A nanobody against a Streptomyces acyl carrier protein

A glutamate stood on a loop just beyond a helix, with another glutamate, a phenylalanine and a histidine immediately before it. It marked our site on the target, an acyl carrier protein from Streptomyces, possibly just one domain of it. Every structure and outcome here was computed, with no affinity measurement behind it.

The target sequence: MATTRRETLEDLIHWRRDLPELRAALRRHTGPATVTFTRSHAAAALERTIAGLAIPSQLAAWTQAVHFEEDVDINDNDLDLLTQFLLELSTPELFTPVTLATCQHWLVRLRSTLDG

The starting nanobody: QVQLQESGGGLVQAGDSLRLSCAASGRTFKLLQVGWFRQAPGKEREFVAGIVLFLDTTHYADFVKGRFTISRDNVKNTVYLQMNSLKPEDTAVYYCAASWGYSRDYSDEDMKYWGQGTQVTVSS

The two are predicted to dock like this:
Amino acid sequence: MATTRRETLEDLIHWRRDLPELRAALRRHTGPATVTFTRSHAAAALERTIAGLAIPSQLAAWTQAVHFEEDVDINDNDLDLLTQFLLELSTPELFTPVTLATCQHWLVRLRSTLDG
Amino acid sequence: QVQLQESGGGLVQAGDSLRLSCAASGRTFKLLQVGWFRQAPGKEREFVAGIVLFLDTTHYADFVKGRFTISRDNVKNTVYLQMNSLKPEDTAVYYCAASWGYSRDYSDEDMKYWGQGTQVTVSS
């Protein structure tokens, strides 16, 4: 099926397809498109991993793909929180390994009404 | 797109100090590392100093020997290089460069964005 760049970016932030397929599609589909990464997208990915539908290494790889995509934006209200989420989970060599405990701690943070 | 702009270069005497600035604009929220590099005429560009923005972890090339300090100001999206005890061999064009990912050794190919450079000339 042909899909637009926006549709592929939406599939990425919702984690609807296997990552190699998404990366290949993003390289093929160019042009102006922007999608917004939200607390709900981050929470859903964490919940998927906690439920065992993905493993922590797949979460880390997915987070890296979201982080390095120029056309993924973040609203000002969540900018600091979600940037930290993307940096920490995409760069475990600088922070901590991505584990189920990491996922639980981040899920609590994302559901909180208080910023960090 | 991120744009980097260096400033603060100039002509100084040996022993003097200079403070270079690297101002970042555009979609800067994804930047993880900023590095300073320099290139003297006829030489390859070389790493000088770097900082991991979130952690404030710094790295320096051996030739710096404590003379330079890298720092940042998140409010201004600016990274500084304080250069003390300047020597004629520090004469070069100084570039700032930035990356979204982690580069342990600050290799050139890992830096995604580069400034235009600022000239530093140190006379004896």

Numbering ran sequentially along each chain. That glutamate, the target's Glu70, met the binder's CDR3 residues Trp100, Lys112 and Tyr113, while CDR1 reached the target's His67, Asp73 and Leu79, and CDR2 reached Leu94 and Phe95. Every mutation was in the binder, and each variant was built on and compared with the running best, initially this design.

V52E, F54W and Y102L together were predicted to be severely damaging. No reliable pose remained. In CDR2, Val52 had grazed the target's Leu94 and Phe54 had lacked a steady partner, while Tyr102 in CDR3 had rested on the target's Thr91, Glu93 and Leu94. Losing that ring or placing a charge beside a leucine might have been responsible.

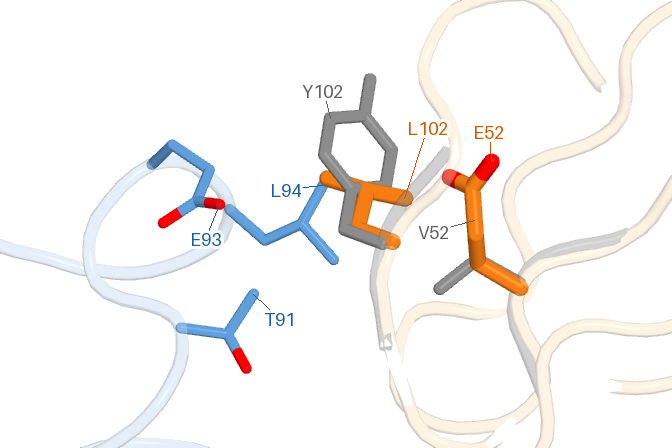
Y102L and V52E superposed on the earlier pose, with old side chains gray, new ones orange and the target's Thr91, Glu93 and Leu94 blue. Dashes in these pictures mark polar contacts in a single prediction; only those that persist from model to model count as bonds in the text.

F29Y with L55W gave a large predicted loss. Phe29 in CDR1 had lain against the target's Ile74 and Leu79, and Leu55 in CDR2 against Leu94 and Phe95. A hydroxyl may have suited the first greasy patch poorly, or tryptophan crowded the second, but the pose was too uncertain to tell.

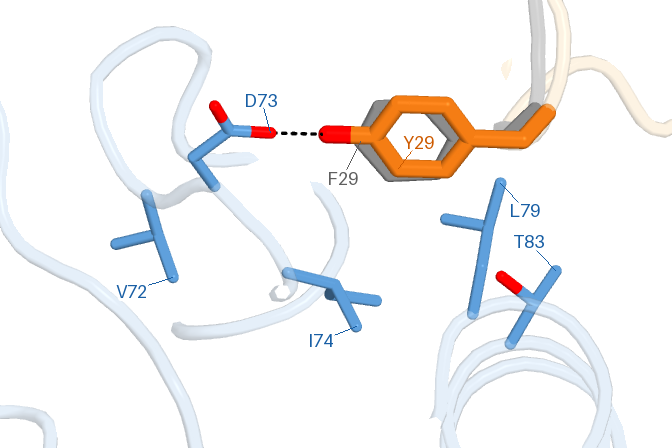
F29Y near the target's Ile74, Leu79 and Thr83.

With R27N and K30I, predicted affinity fell sharply and the placement became unreliable. In CDR1, Arg27 had formed a salt bridge with the target's Asp73, and Lys30 had hydrogen-bonded to the backbone of His67 and Glu69. Asparagine lacks the charge and isoleucine has no side-chain donor, so both anchors were probably lost.

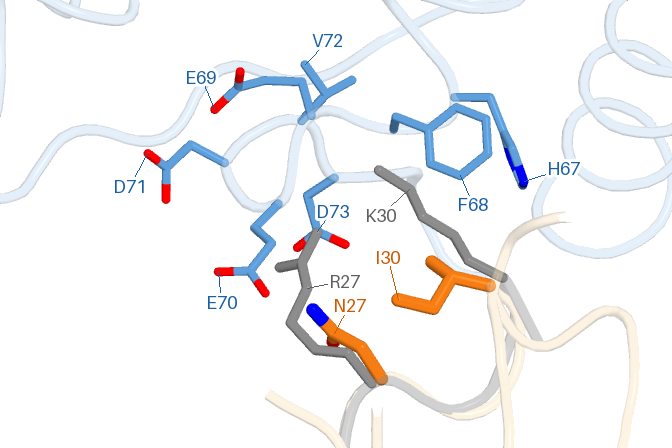
K30I and R27N superposed on the earlier pose, near the target's His67, Glu69 and Asp73.

F29W, F54D and Y102W were predicted to be neutral. Trp29 kept the target's Ile74 and Leu79 and added Thr83, Trp102 covered the same residues as tyrosine, and Asp54 and Leu32 both reached the target's Phe95. The extra contact brought no clear advantage, so the starting design stayed.

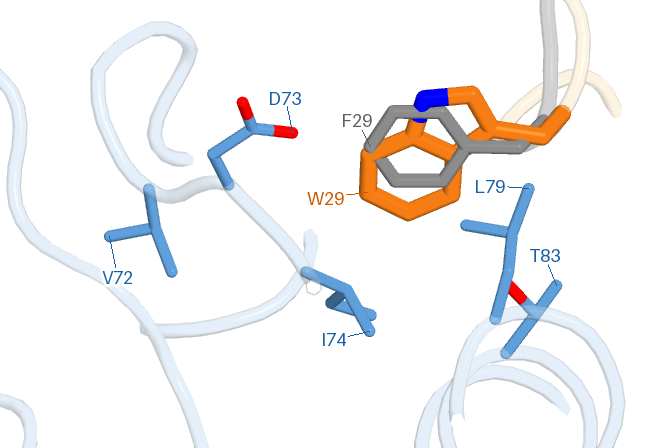
F29W beside the target's Ile74, Leu79 and Thr83.

Y102A with Y113P was expected to hurt badly, leaving no dependable pose. Alanine removed the ring lying on the target's Thr91, Glu93 and Leu94, and proline removed the hydroxyl bonded to Glu70 while constraining the CDR3 backbone. Either could have sufficed.

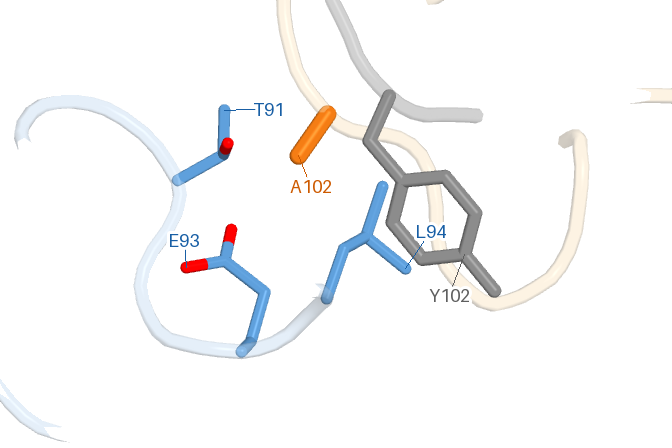
Y102A near the target's Thr91, Glu93 and Leu94.

V52T and G101M were predicted to be strongly deleterious. Val52 had only brushed the target's Leu94, and Gly101 in CDR3 its Phe68. Such light contacts did not explain why the variant could no longer be placed with confidence.

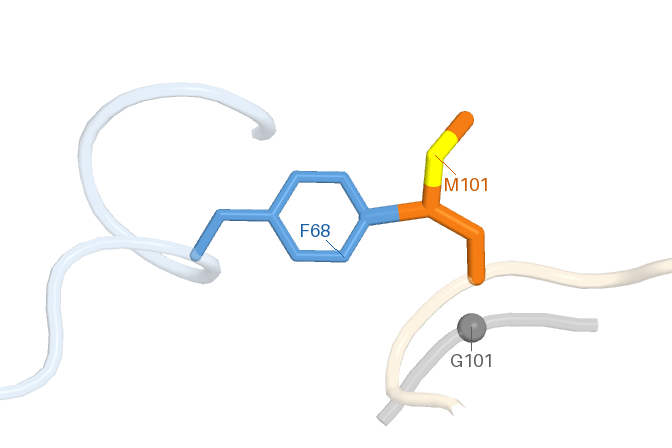
G101M near the target's Phe68.

F29L with V52R brought a steep predicted loss and no convincing complex. Leucine offered less surface than phenylalanine to the target's Ile74 and Leu79, and arginine put a long, charged chain near Leu94. Their effects could not be separated.

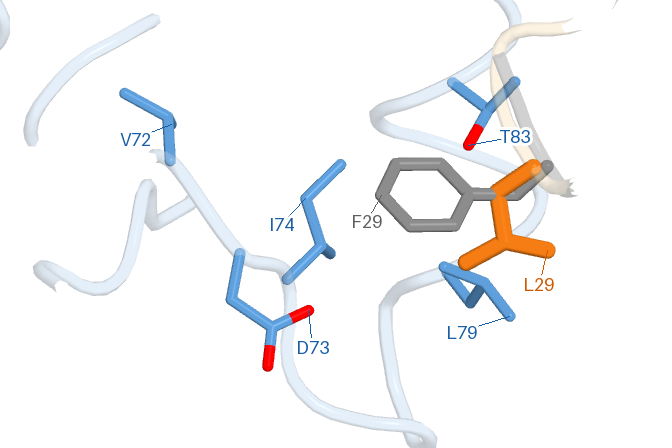
F29L superposed on the earlier pose, near the target's Ile74 and Leu79.

F54V, W100Y and G101L were predicted to be advantageous. Leu101 pressed against the target's Phe68, which glycine had hardly reached, and Val54 found Phe95. Tyr100 preserved tryptophan's backbone hydrogen bond to His67 and its packing on Phe68 and Glu70. Elsewhere, the binder's Val52 settled on Leu94, while Gln1 and Lys30 gained backbone hydrogen bonds to Glu70 and His67, respectively. Better hydrophobic coverage plausibly helped, and all three mutations entered the running best.

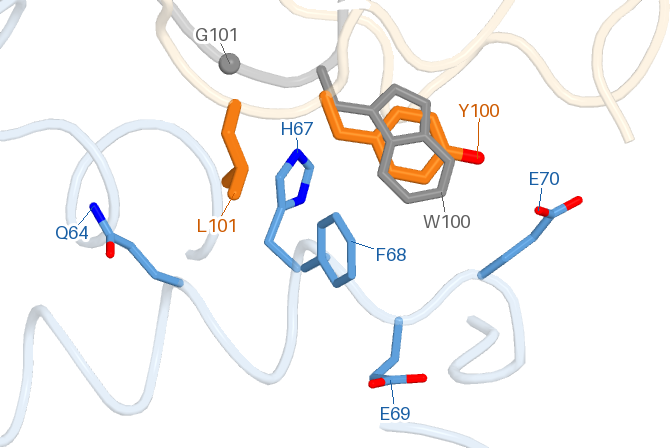
W100Y and G101L beside the target's His67, Phe68 and Glu70.

R27Y, L32F and Y100P were predicted to be very damaging. No pose held up. The mutations removed the charge facing the target's Asp73, enlarged the CDR1 side chain on Leu87 and took away the ring on Phe68 and Glu70. Proline also lacks an amide hydrogen, which may have mattered for the backbone bond to His67.

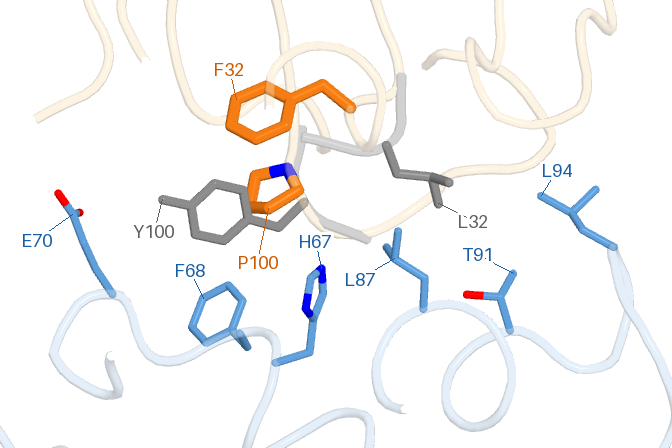
Y100P and L32F superposed on the earlier pose, near the target's His67, Phe68 and Leu87.

Predicted affinity dropped steeply with L101F and Y102T, and the pose became uncertain. Phenylalanine may have been too bulky where leucine had fitted against the target's Phe68, and threonine was probably too short to span Thr91, Glu93 and Leu94.

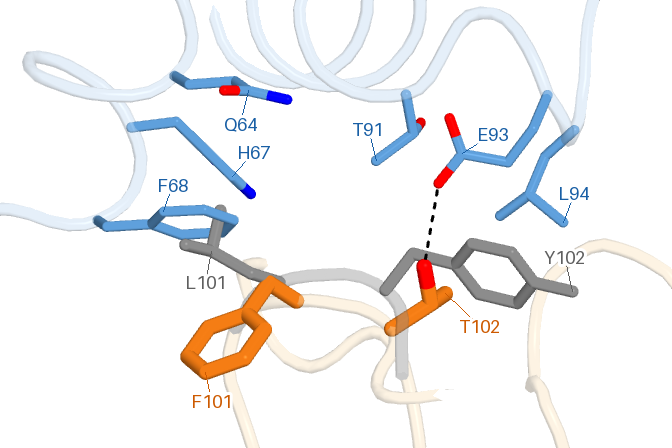
Y102T and L101F near the target's Phe68, Thr91, Glu93 and Leu94.

R27H, Y100W and Y113W produced a large predicted loss, without a trustworthy pose. Trp100 had worked earlier, albeit beside glycine, so suspicion fell more on the others. Histidine, mostly uncharged, was a poor substitute opposite the target's Asp73, and Trp113 lacked the hydroxyl that had bonded to Glu70.

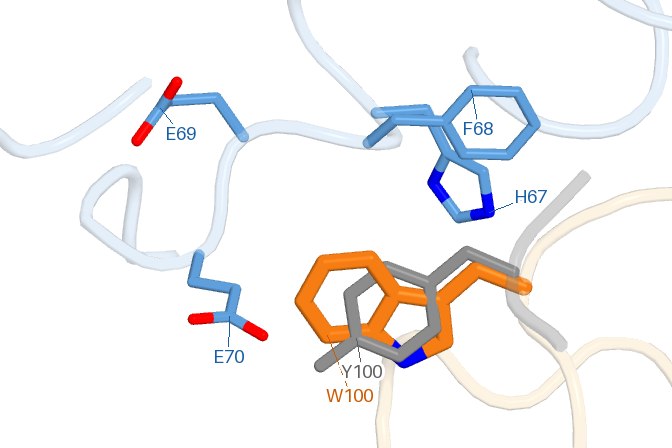
Y100W near the target's His67, Phe68 and Glu70.

Y100R, L101I and Y102T were expected to hurt greatly. The variant found no reliable placement after losing the rings that had covered the target's Phe68 and Leu94 and changing the branching at position 101. If arginine was attracted to Glu70, that apparently did not compensate.

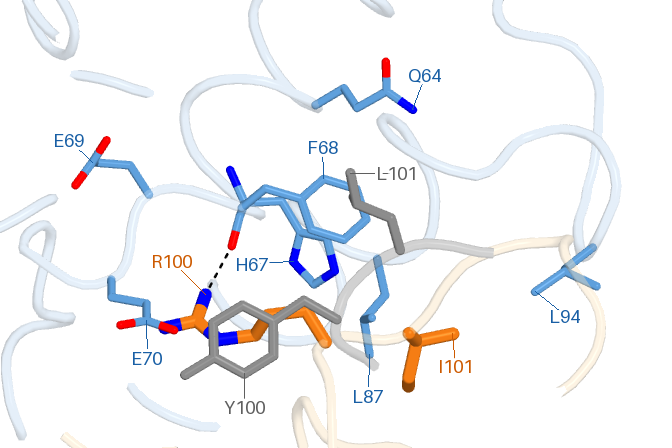
Y100R and L101I near the target's Phe68, Glu70 and Leu94.

F29I, V54F and Y113F were predicted to be tolerated, with no real change. Ile29 kept the target's Leu79 and added Thr83, and position 54 traded Phe95 for Leu87. Phe113 lost the hydrogen bond to Glu70, while the binder's Lys112 gained contact with Phe68. That bond thus looked dispensable here, and the running best stood.

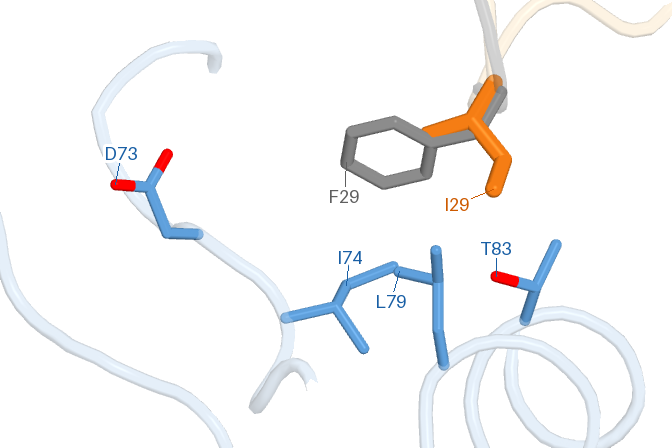
F29I beside the target's Leu79 and Thr83.

V54T with Y113R gave a predicted gain. Arg113 turned tyrosine's hydrogen bond to the target's Glu70 into a salt bridge, whereas Thr54 only skimmed Leu87 and Phe95. The binder's Tyr100 gained a hydrogen bond to Glu70 as Gln1 lost one, Phe29 regained Ile74, and Lys30 reached the backbone of Val66. Charge pairing seemed the likelier cause, though it was not isolated. Both mutations were carried forward.

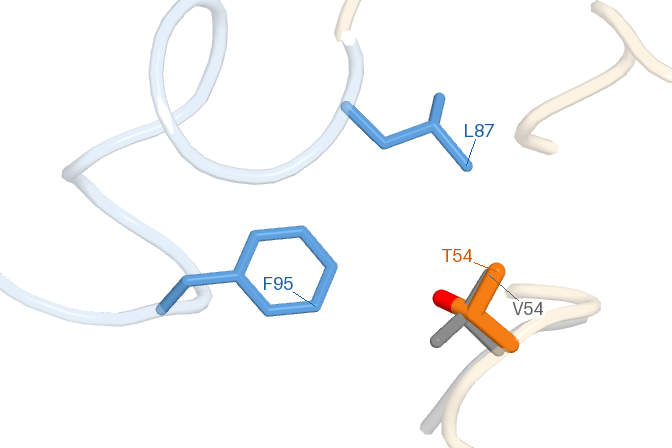
V54T beside the target's Leu87 and Phe95.

F29L and L55F were predicted to be beneficial. Phe55 lay against the target's Leu94 and Phe95, which leucine had by then only grazed, and Thr54 closed onto Phe95. Leu29 kept Leu79 but gave up Ile74 and Thr83, and Lys30 lost its bonds to the backbone of the target's Val66 and Val72. Firmer CDR2 packing probably outweighed these losses, and this became the running best. In hindsight, V52R looked the likelier cause of the earlier loss with F29L.

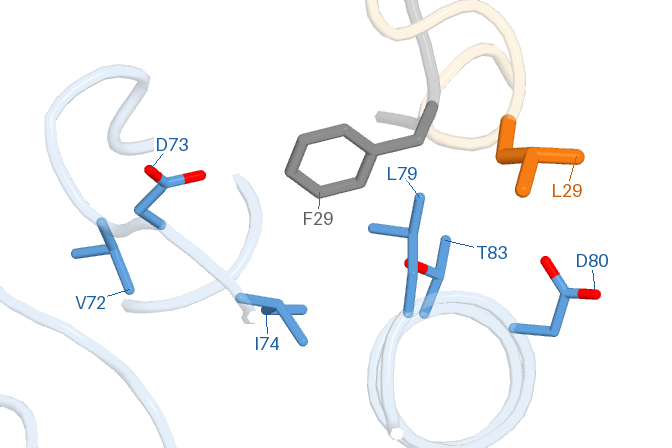
F29L beside the target's Ile74, Leu79 and Thr83.

With L29I, K112R and R113Y, predicted affinity fell a long way and no secure pose emerged. The salt bridge from Arg113 to the target's Glu70 was removed, and the side chains on Leu79 and Phe68 were reshaped. Yet Ile29 and Tyr113 had both been accommodated before, leaving Arg112 or the combination under suspicion.

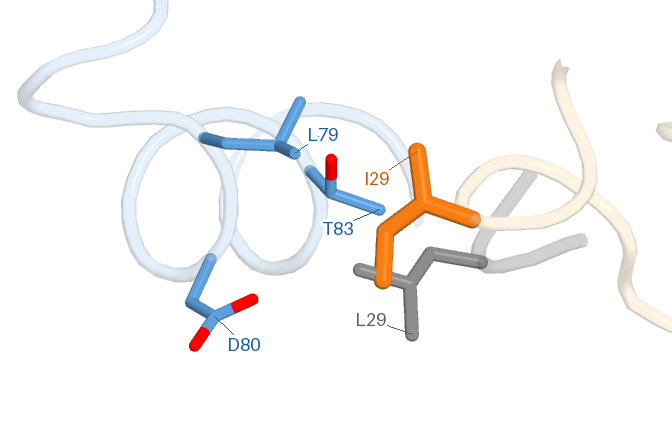
L29I near the target's Leu79, Asp80 and Thr83.

R27F, K30Y and T54Y were predicted to be highly deleterious. Rings replaced the positive side chains that had held the target's Asp73 and the backbone of His67, Glu69 and Val72, as well as the small residue on Phe95. Losing those polar anchors probably explained the lack of a credible pose.

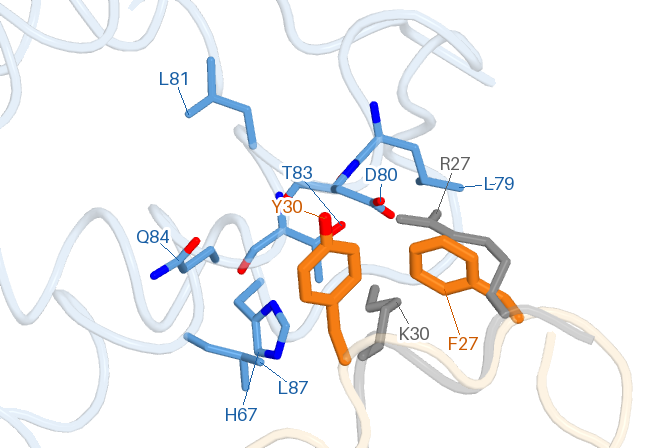
K30Y and R27F superposed on the earlier pose, with the target's His67, Leu79 and Thr83.

The best design overall therefore carried F29L, F54T, L55F, W100Y, G101L and Y113R. Its modelled interface was confident, and it was predicted to be far better than the start.

Its sequence: QVQLQESGGGLVQAGDSLRLSCAASGRTLKLLQVGWFRQAPGKEREFVAGIVLTFDTTHYADFVKGRFTISRDNVKNTVYLQMNSLKPEDTAVYYCAASYLYSRDYSDEDMKRWGQGTQVTVSS

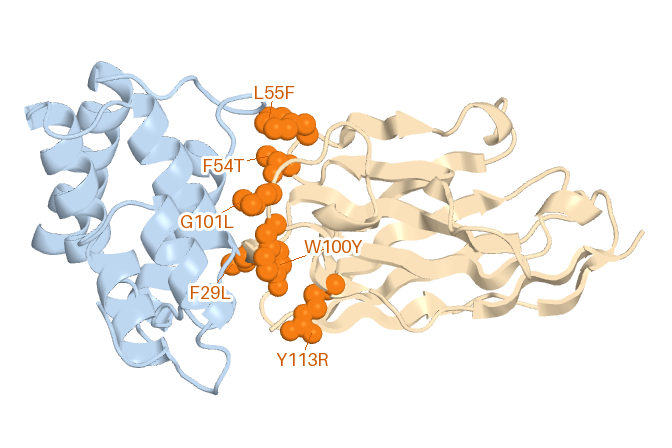
The final complex, with the target pale blue, the binder pale orange and side chains that differ from the start as orange spheres.

So what did this target want? The predictions favored positive binder side chains along its acidic loop: Arg27 at Asp73, Lys30 at the backbone of His67 and Glu69, and Lys112 and Arg113 at Glu70. They favored an aromatic at binder position 100 and leucine at 101 over the target's Phe68, a large aromatic at 102 across Thr91, Glu93 and Leu94, and Phe55 on Leu94 and Phe95. Leu32 stayed against the target's Leu87, position 29 accepted several hydrophobic shapes on Leu79, and position 54 was fairly permissive.

The predictions argued against replacing the binder's Arg27, Lys30 or Val52, shrinking position 102, or putting proline at 100 or 113. Because mutations always came in groups, these remained inferences, strongest where losses recurred.